# Side-chain chemistry at an antibody interface with an EthD domain

A surface that mixes helices, strands and loops poses several chemical problems at once. On the EthD domain-containing protein from Coleophoma, the site offered aromatic and aliphatic side chains, exposed backbone groups and charges of both signs. An antibody Fv had to cover the nonpolar parts while replacing the hydrogen bonds that the polar parts would otherwise make with water.

Target sequence: MPATVTLIYPLPTDTNAKPFDFTYYAEKHMPMVYEYWSSVGMTGYKVTKLEADSGYSTLCTLEWESAAAFRTAHSNQDVSTKIFGDIPNFSTVSPGIFVVGEVVASK

Starting Fv: VH: QVQLVQSGGEVKKPGASVKVSCKASGYTFLSSAISWVRQAPGQGLEWMGWIYMSVDVANYEQKFQGRVTMTTDTSTGTAYMELRSLTSDDTAVYYCARETQYDPSSNASPDTYVWGQGTTVTVSS VL: DIQLTQSPDSLAVSLGERATINCKSSQSLFVERRELNYLAWYQQKPGQPPKLLIYWASNRLSGVPDRFSGSGSGTDFTLTISSLQAEDVAVYYCQQYLGYKSTFGGGTKVDIK

Backbone model:
């Protein structure tokens, strides 16, 4: 079953904190993630800037061949450390929501 | 108020396993990461790893890779840390702590940086 | 992996005097794009879990007395207690949280002379 991994970054509570860096995320971080994970079952991704009223800055959806493929890929500790260790380069906060789900419909 | 309540202390023999629980109250556990940190008697703090509840995947310090398993039960809001093949060097207080949702720039109360009360594991022959 | 070295291992200071604790990181903790150092300081009293004092190297957590201050950048960091009080007797730890993995310094025990 195809799966989606969803990450949602909240807005920092400190209004003086630097905002989420979409340029770095889109041009550096996500290409690195895709380079590591495309050969092990990641099929695509989408990055969405959320409206400020939501309380969240950023939605990232990762498309995967299956939930099992994602869990296997994530279990590679060297790769996961590089991918998630990159967060400080684009966000002052870690994801507030980080979930895996099976795709039941798409068009 | 957010609290992390850990299971009670345990006495184990070398070669056994221990599984420590950490129950979160006062918030939704699905969007949290939990770290596990231990402290041997008279020693400093040693980070063991962390887990996000919803992905059922943990990241472990290299020293513990292969001996530790961190899991979660979302229906109860409980995190678990299992350490196998115990030796006397594993005698320690084991803490769980809330990880990565923390925004230190906020004026949130100290409760935002919640640690469990600790679980003493004694390994003796 | 990022290693943290604290010095001294223990420190005895007279009441009302300054206590200074150092933490050195094997790698820079400064992230230029955020202009932040990903270093925290914790206080731990006997029988208690650690308590956060300082985050981002120099930001005091709400409710922490202003005699506690953090300074430094990159690889070298300092926790200062400007006028030691009896309740400040504890072990102090630095922590890096830059990467996906965290590490702690070895701790510095602070006592009254």
């Amino acid at each position: 079953m195809p799966a989606t991994v969803t990450l949602i970054y909240p807005l920092p509570t400190d209004t003086n904190a630097k905002p989420f860096d979409f340029t770095y995320y889109a041009e550096k971080h996500m290409p690195m993630v895709y380079e590591y994970w495309s050969s092990v079952g990641m099929t695509g991704y989408k990055v969405t800037k959320l409206e400020a009223d939501s309380g969240y800055s950023t939605l990232c959806t990762l498309e995967w061949e299956s939930a099992a493929a994602f869990r296997t890929a994530h279990s590679n500790q060297d790769v996961s450390t590089k991918i998630f260790g990159d967060i400080p380069n684009f966000s002052t906060v870690s994801p507030g929501i980080f979930v895996v789900g099976e795709v039941v419909a798409s068009k | 108020q957010v609290q992390l309540v850990q299971s009670g202390g345990e006495v184990k023999k070398p070669g056994a396993s221990v599984k420590v629980s950490c129950k979160a109250s006062g918030y939704t556990f699905l969007s949290s990461a939990i770290s596990w940190v231990r402290q041997a008697p008279g020693q400093g703090l040693e980070w063991m790893g962390w887990i996000y509840m919803s992905v059922d995947v943990a990241n472990y310090e290299q020293k513990f890779q292969g001996r530790v398993t961190m899991t979660t039960d979302t229906s109860t809001g409980t995190a678990y840390m299992e350490l196998r093949s115990l030796t006397s060097d594993d005698t320690a207080v084991y803490y769980c702590a809330r990880e990565t949702q923390y925004d230190p720039s906020s004026n949130a109360s100290p409760d935002t940086y919640v640690w469990g009360q600790g679980t003493t594991v004694t390994v003796s022959s | 992996d990022i290693q943290l070295t604290q010095s001294p291992d223990s420190l005895a200071v007279s009441l009302g005097e300054r206590a200074t604790i150092n933490c050195k990181s094997s790698q820079s903790l400064f992230v230029e794009r955020r202009e932040l150092n990903y270093l925290a300081w914790y206080q731990q009293k006997p029988g208690q879990p650690p308590k956060l004092l300082i985050y981002w190297a120099s930001n005091r957590l709400s409710g922490v007395p202003d005699r506690f201050s953090g300074s430094g950048s990159g690889t070298d960091f300092t926790l200062t207690i400007s006028s030691l009080q009896a309740e400040d007797v504890a072990v102090y730890y630095c922590q890096q949280y830059l990467g996906y993995k965290s590490t702690f310094g070895g701790g510095t025990k602070v006592d009254i002379k």

All structures and changes in binding described here were computed, and none was checked by experiment. Numbering runs sequentially along each chain. Binder residues are marked heavy or light, and all others belong to the target. Each step was made on the running best, initially the starting Fv.

## CDR-H3 and CDR-L1

The first step combined heavy S105E with light Y38N. Heavy Ser105, in CDR-H3, had only grazed Thr13 and Asp14, while light Tyr38, in CDR-L1, had rested against Pro88. With both mutations applied, binding was predicted to weaken. The glutamate found no lasting partner and the asparagine scarcely reached Pro88. Elsewhere, heavy Tyr102 gained Pro10 and light Arg34 gained Asn89, but heavy Asp103 lost Val93 and light Glu35 lost its packing on Lys18. Removing a ring from the proline or placing an acid near Asp14 could each have been costly.

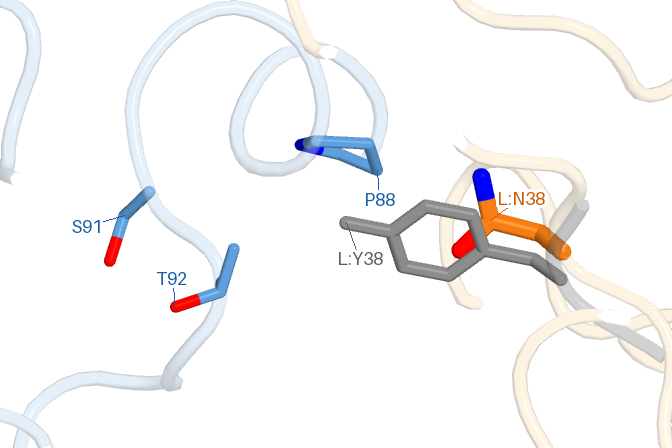
Light Y38N beside Pro88, Ser91 and Thr92, with the old side chain gray, the new one orange and target residues blue. The close-ups each come from a single predicted structure, whose polar contacts are dashed; the discussion ignores those that don't recur across predictions.

Next came light R34D/G99R. Light Arg34 had hydrogen-bonded to the backbone of Lys18, Pro19 and Phe90 and lain against Pro88, Phe90 and Ser91. Light Gly99, in CDR-L3, had no steady contact. The predicted effect on binding was strongly negative. The variant could not be placed on the target with confidence. Aspartate has neither arginine's reach nor its ability to donate to backbone carbonyls, although replacing the glycine may also have strained CDR-L3.

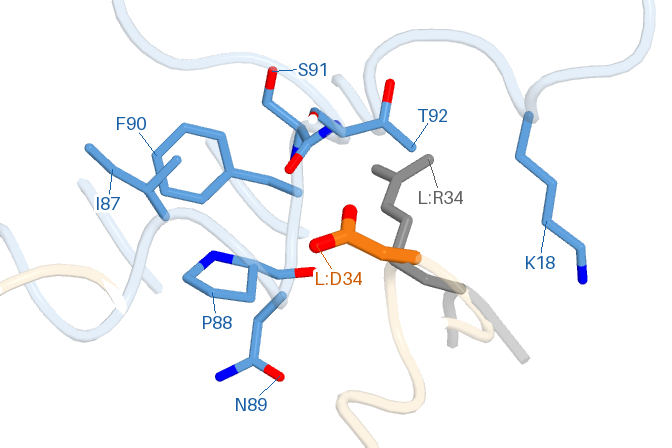
Light R34D, laid onto the earlier design's pose, among Lys18, Pro88, Phe90 and neighbouring target residues.

Heavy S105K put a positive charge in place of the serine that brushed Thr13 and Asp14. It left the Fv a weaker predicted binder. No reliable pose emerged, so there was no evidence that lysine paired with the nearby aspartate.

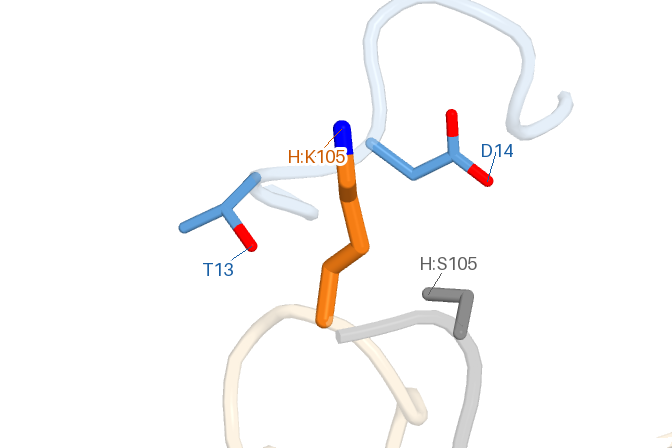
Heavy S105K beside Thr13 and Asp14.

Heavy S106R altered the neighbouring serine, which had lain against Thr13 and hydrogen-bonded to it through its own backbone. Against the running best, the variant lost on predicted affinity. Its placement was uncertain, and a much larger side chain may have hindered the close approach that a backbone bond requires.

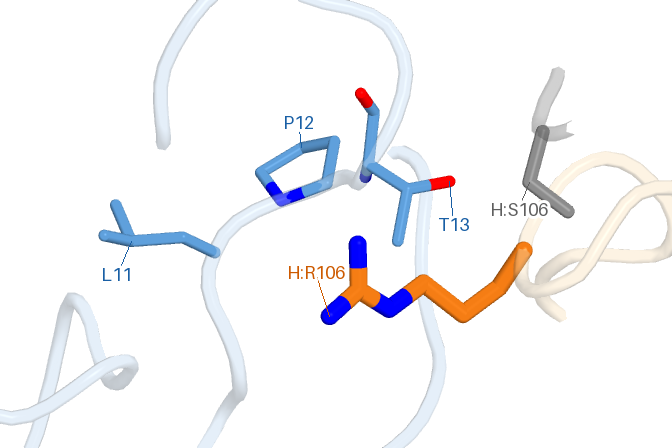
Heavy S106R, laid onto the earlier design's pose, near Leu11, Pro12 and Thr13.

## The helical face and the Thr13 loop

The fifth step joined heavy V55I to light Y100K. Heavy Val55, in CDR-H2, had packed against Phe98 and Val100, with a backbone hydrogen bond to Arg71. Light Tyr100, in CDR-L3, had hydrogen-bonded to His74 and covered Ser80, Thr81 and Phe84. Benchmarked against the running best, the variant ranked lower for predicted binding. The model gave no dependable arrangement of the complex. Exchanging a ring for a flexible cation was the more drastic change, but the isoleucine was never tested separately.

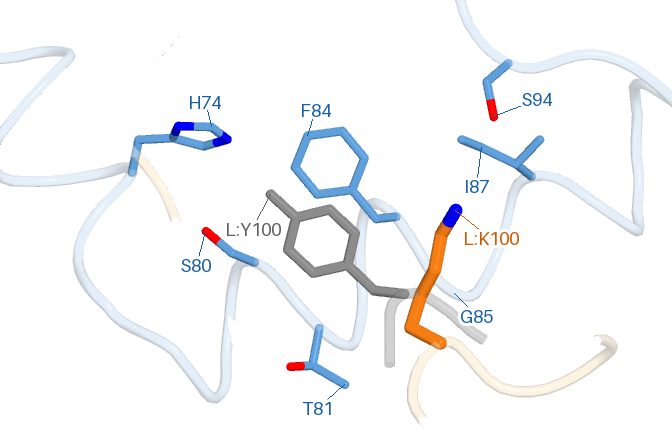
Light Y100K among His74, Ser80, Thr81, Phe84 and nearby target residues.

Heavy L30M/S106I changed a CDR-H1 leucine at the fringe of Phe98 and the serine bonded to Thr13. With this pair applied, contact with the target was expected to weaken. The binding geometry remained unresolved. Like arginine, isoleucine may have been too bulky at heavy position 106, though the methionine could have contributed.

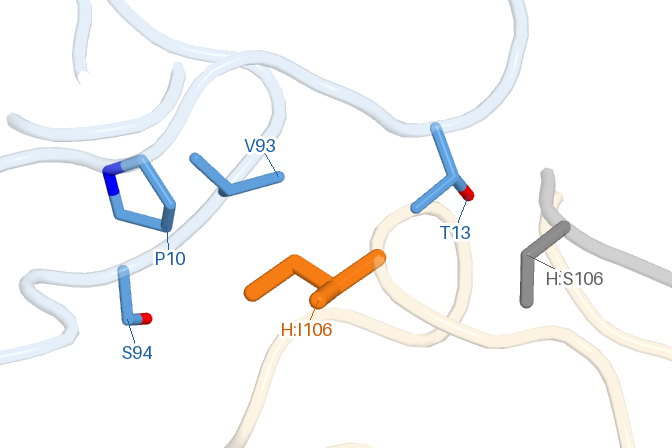
Heavy S106I, laid onto the earlier design's pose, near Pro10, Thr13, Val93 and Ser94.

Heavy S105R/light Y100F replaced the serine near Thr13 and Asp14 and removed the tyrosine hydroxyl beside His74. The computed effect on binding was negative. The arginine made no persistent contact. The phenylalanine still covered Thr81 and Phe84 but lacked the His74 bond and the Ser80 contact, suggesting that the hydroxyl helped seat the ring. Light Leu36 gained Thr92, while heavy Asp103 lost Val93.

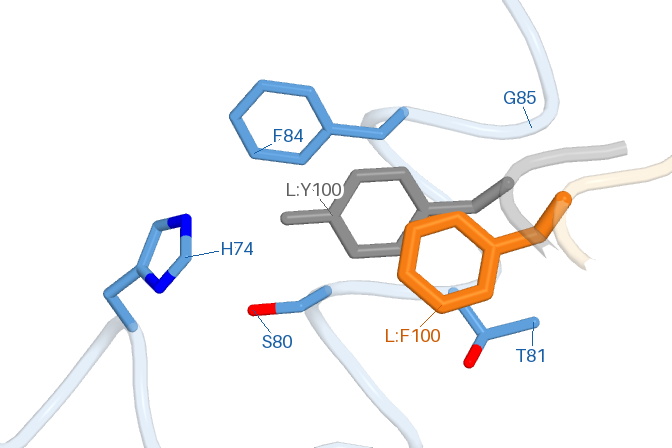
Light Y100F beside His74, Ser80, Thr81, Phe84 and Gly85.

Heavy S105R was then made alone, again removing the serine's slight contact with Thr13 and Asp14. It left the Fv a weaker binder in the prediction. No trustworthy pose was found. Because arginine was unfavourable by itself, the preceding loss could not be assigned to the missing tyrosine hydroxyl.

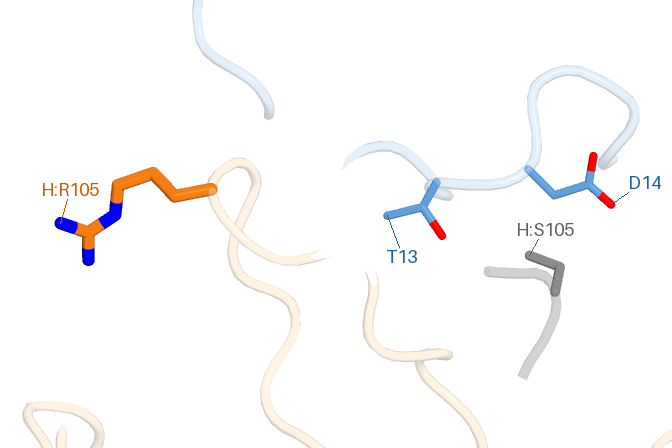
Heavy S105R, laid onto the earlier design's pose, beside Thr13 and Asp14.

Heavy S105V tried a compact, uncharged side chain at the same marginal contact. Against the running best, it lost heavily on predicted affinity. The complex was again poorly defined. Acidic, basic and nonpolar replacements had now all fared worse, which the serine's sparse contacts did not explain. A small polar residue may have been needed to shape CDR-H3.

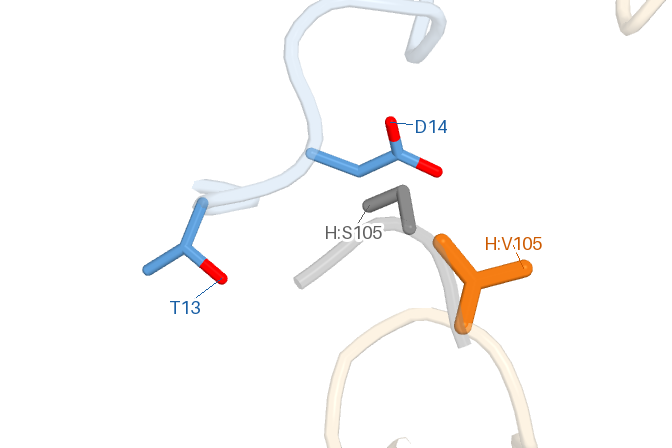
Heavy S105V beside Thr13 and Asp14.

Light Y100L substituted an aliphatic side chain for the tyrosine that bonded to His74 and covered Ser80, Thr81 and Phe84. The variant ranked below the running best for computed binding. It could not be positioned reliably. Hydrophobicity alone was apparently insufficient, since leucine, like lysine and phenylalanine, could not supply both a flat ring and a hydrogen-bonding tip.

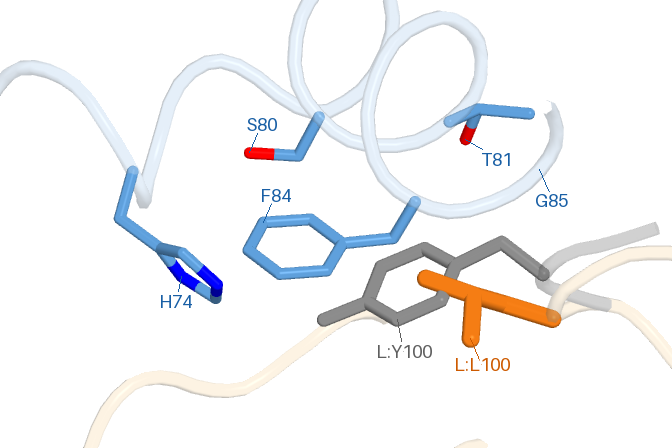
Light Y100L beside His74, Ser80, Thr81, Phe84 and Gly85.

## The segment from Ser94 to Phe98

Heavy Y52W enlarged the CDR-H2 ring that lay against Phe98, on a target strand. With this mutation applied, binding was predicted to strengthen, and the variant became the running best. Tryptophan kept the Phe98 contact, while heavy Tyr60 gained packing on Gln77 and light Leu98 lost Pro88. The broader indole probably covered the exposed phenyl ring more fully.

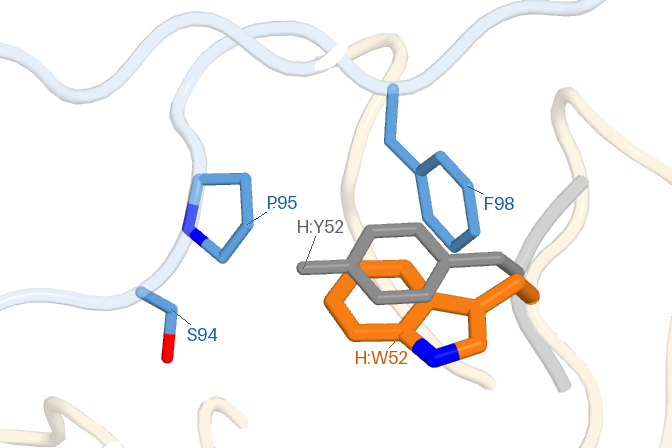
Heavy Y52W beside Ser94, Pro95 and Phe98.

On that background, heavy Y102F removed the hydroxyl from a CDR-H3 ring resting on Ser94. The predicted effect on binding was positive, and the mutation was carried forward. Phenylalanine still met Ser94, and heavy Tyr60 gave up its packing on Gln77, so the contacts did not explain the gain. The hydroxyl had shown no bond to the target, and its removal may have lowered the cost of shedding water.

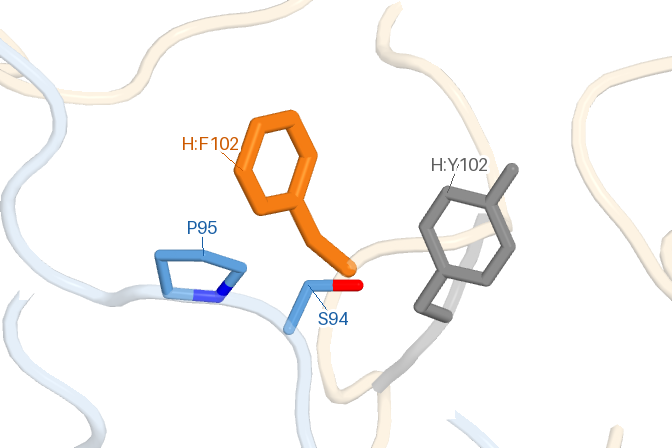
Heavy Y102F beside Ser94 and Pro95, with the old binder laid onto the new pose.

Heavy S31K lengthened a CDR-H1 residue that had hydrogen-bonded to the backbone of Pro95 and Gly96 and fitted against Gly96 and Ile97. It left the Fv a weaker predicted binder than the running best. Lysine lost those bonds and merely brushed Gly96, and heavy Leu30 parted from Ile97. The short serine had probably held its hydroxyl at a distance from the target backbone that lysine could not match.

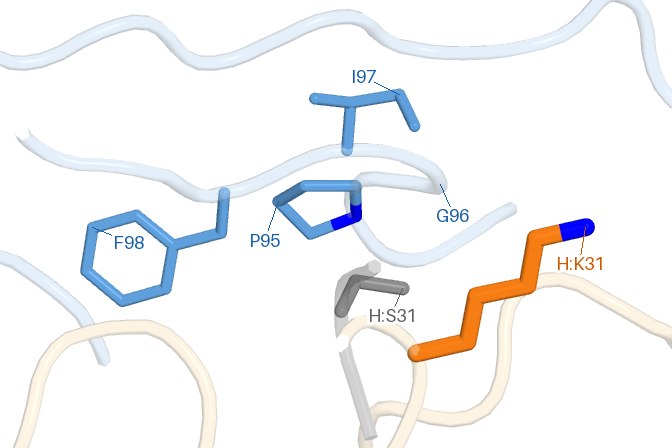
Heavy S31K beside Pro95, Gly96, Ile97 and Phe98.

## CDR loops facing Asp21 and Phe98

Heavy A108P/light R33K paired mutations in CDR-H3 and CDR-L1. Heavy Ala108 had no steady target contact, whereas light Arg33 had formed a salt bridge with Asp21 and packed against Tyr24 and Asn89. Against the running best, the variant won on predicted affinity, and both mutations were kept. Lysine retained the salt bridge and Asn89 but let go of Tyr24, and the proline made no lasting contact. New hydrogen bonds joined heavy Asn59 to Thr81 and heavy Ser106 to the Asp14 backbone. Proline may have stiffened CDR-H3 in a useful shape, but neither mutation could be credited alone.

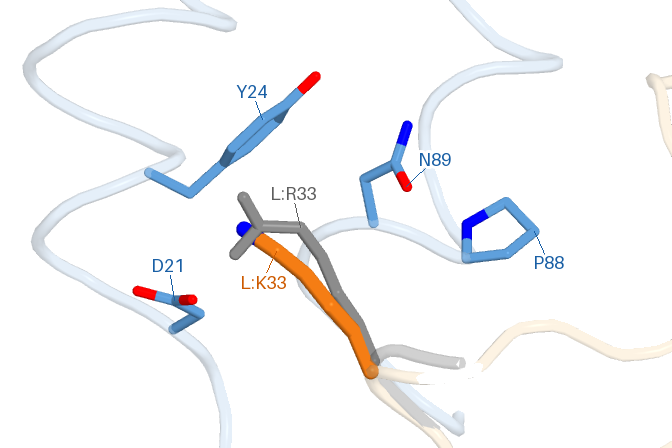
Light R33K beside Asp21, Tyr24, Pro88 and Asn89.

Heavy W52D exchanged the indole lying on Phe98 for a short carboxylate. Benchmarked against the running best, the variant ranked far lower for predicted binding. No credible pose was obtained. Aspartate offered little nonpolar surface and would be costly to bury, consistent with a preference for tryptophan over tyrosine, and for either over an acid.

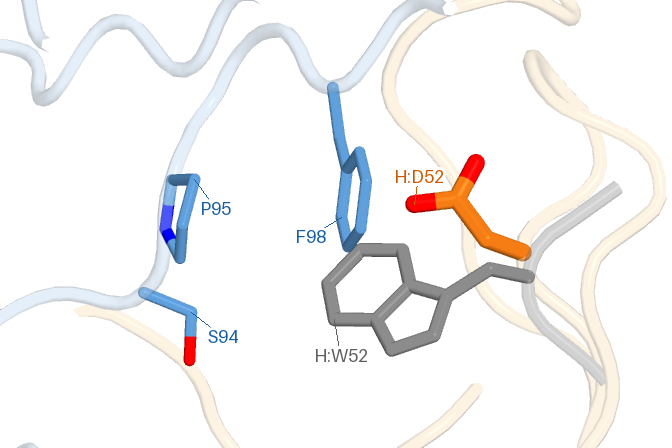
Heavy W52D beside Ser94, Pro95 and Phe98.

## What the target wants from a binder

The best design carried heavy Y52W/Y102F/A108P and light R33K. It was predicted to bind far better than the starting Fv, and its interface was modelled with confidence.

Final Fv: VH: QVQLVQSGGEVKKPGASVKVSCKASGYTFLSSAISWVRQAPGQGLEWMGWIWMSVDVANYEQKFQGRVTMTTDTSTGTAYMELRSLTSDDTAVYYCARETQFDPSSNPSPDTYVWGQGTTVTVSS VL: DIQLTQSPDSLAVSLGERATINCKSSQSLFVEKRELNYLAWYQQKPGQPPKLLIYWASNRLSGVPDRFSGSGSGTDFTLTISSLQAEDVAVYYCQQYLGYKSTFGGGTKVDIK

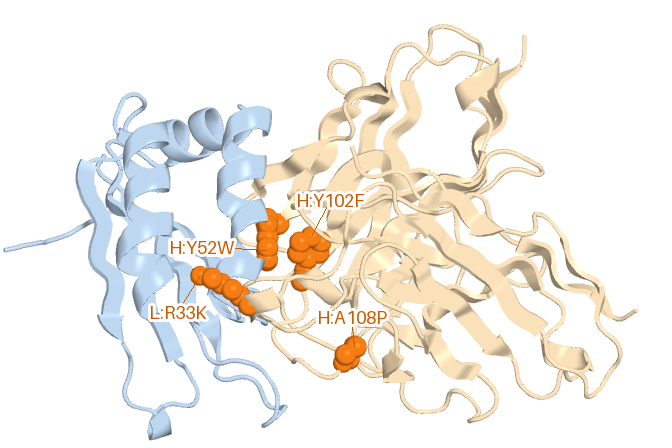
The whole final complex, with the target pale blue, the binder pale orange and side chains that differ from the start as orange spheres.

The predictions favoured a broad aromatic at heavy position 52 against Phe98, with heavy Val55 packing alongside, and a short hydroxyl at heavy 31 for the backbone around Pro95. On the helical face, they favoured tyrosine at light 100, covering Thr81 and Phe84 while bonding to His74. Light Arg34 against the backbone near Lys18, light Tyr38 on Pro88 and a cation at light 33 opposite Asp21 also carried the modelled interface, although these positions were changed only in pairs.

In CDR-H3, the predictions favoured phenylalanine at heavy 102 and serine at heavy 105 and 106, with proline at heavy 108 supported only alongside light Lys33. They argued against an acid facing Phe98, long cations where serines approached the target, and a nonaromatic residue at light 100. They also warned against treating heavy Ser105 as free to change simply because it made so little contact.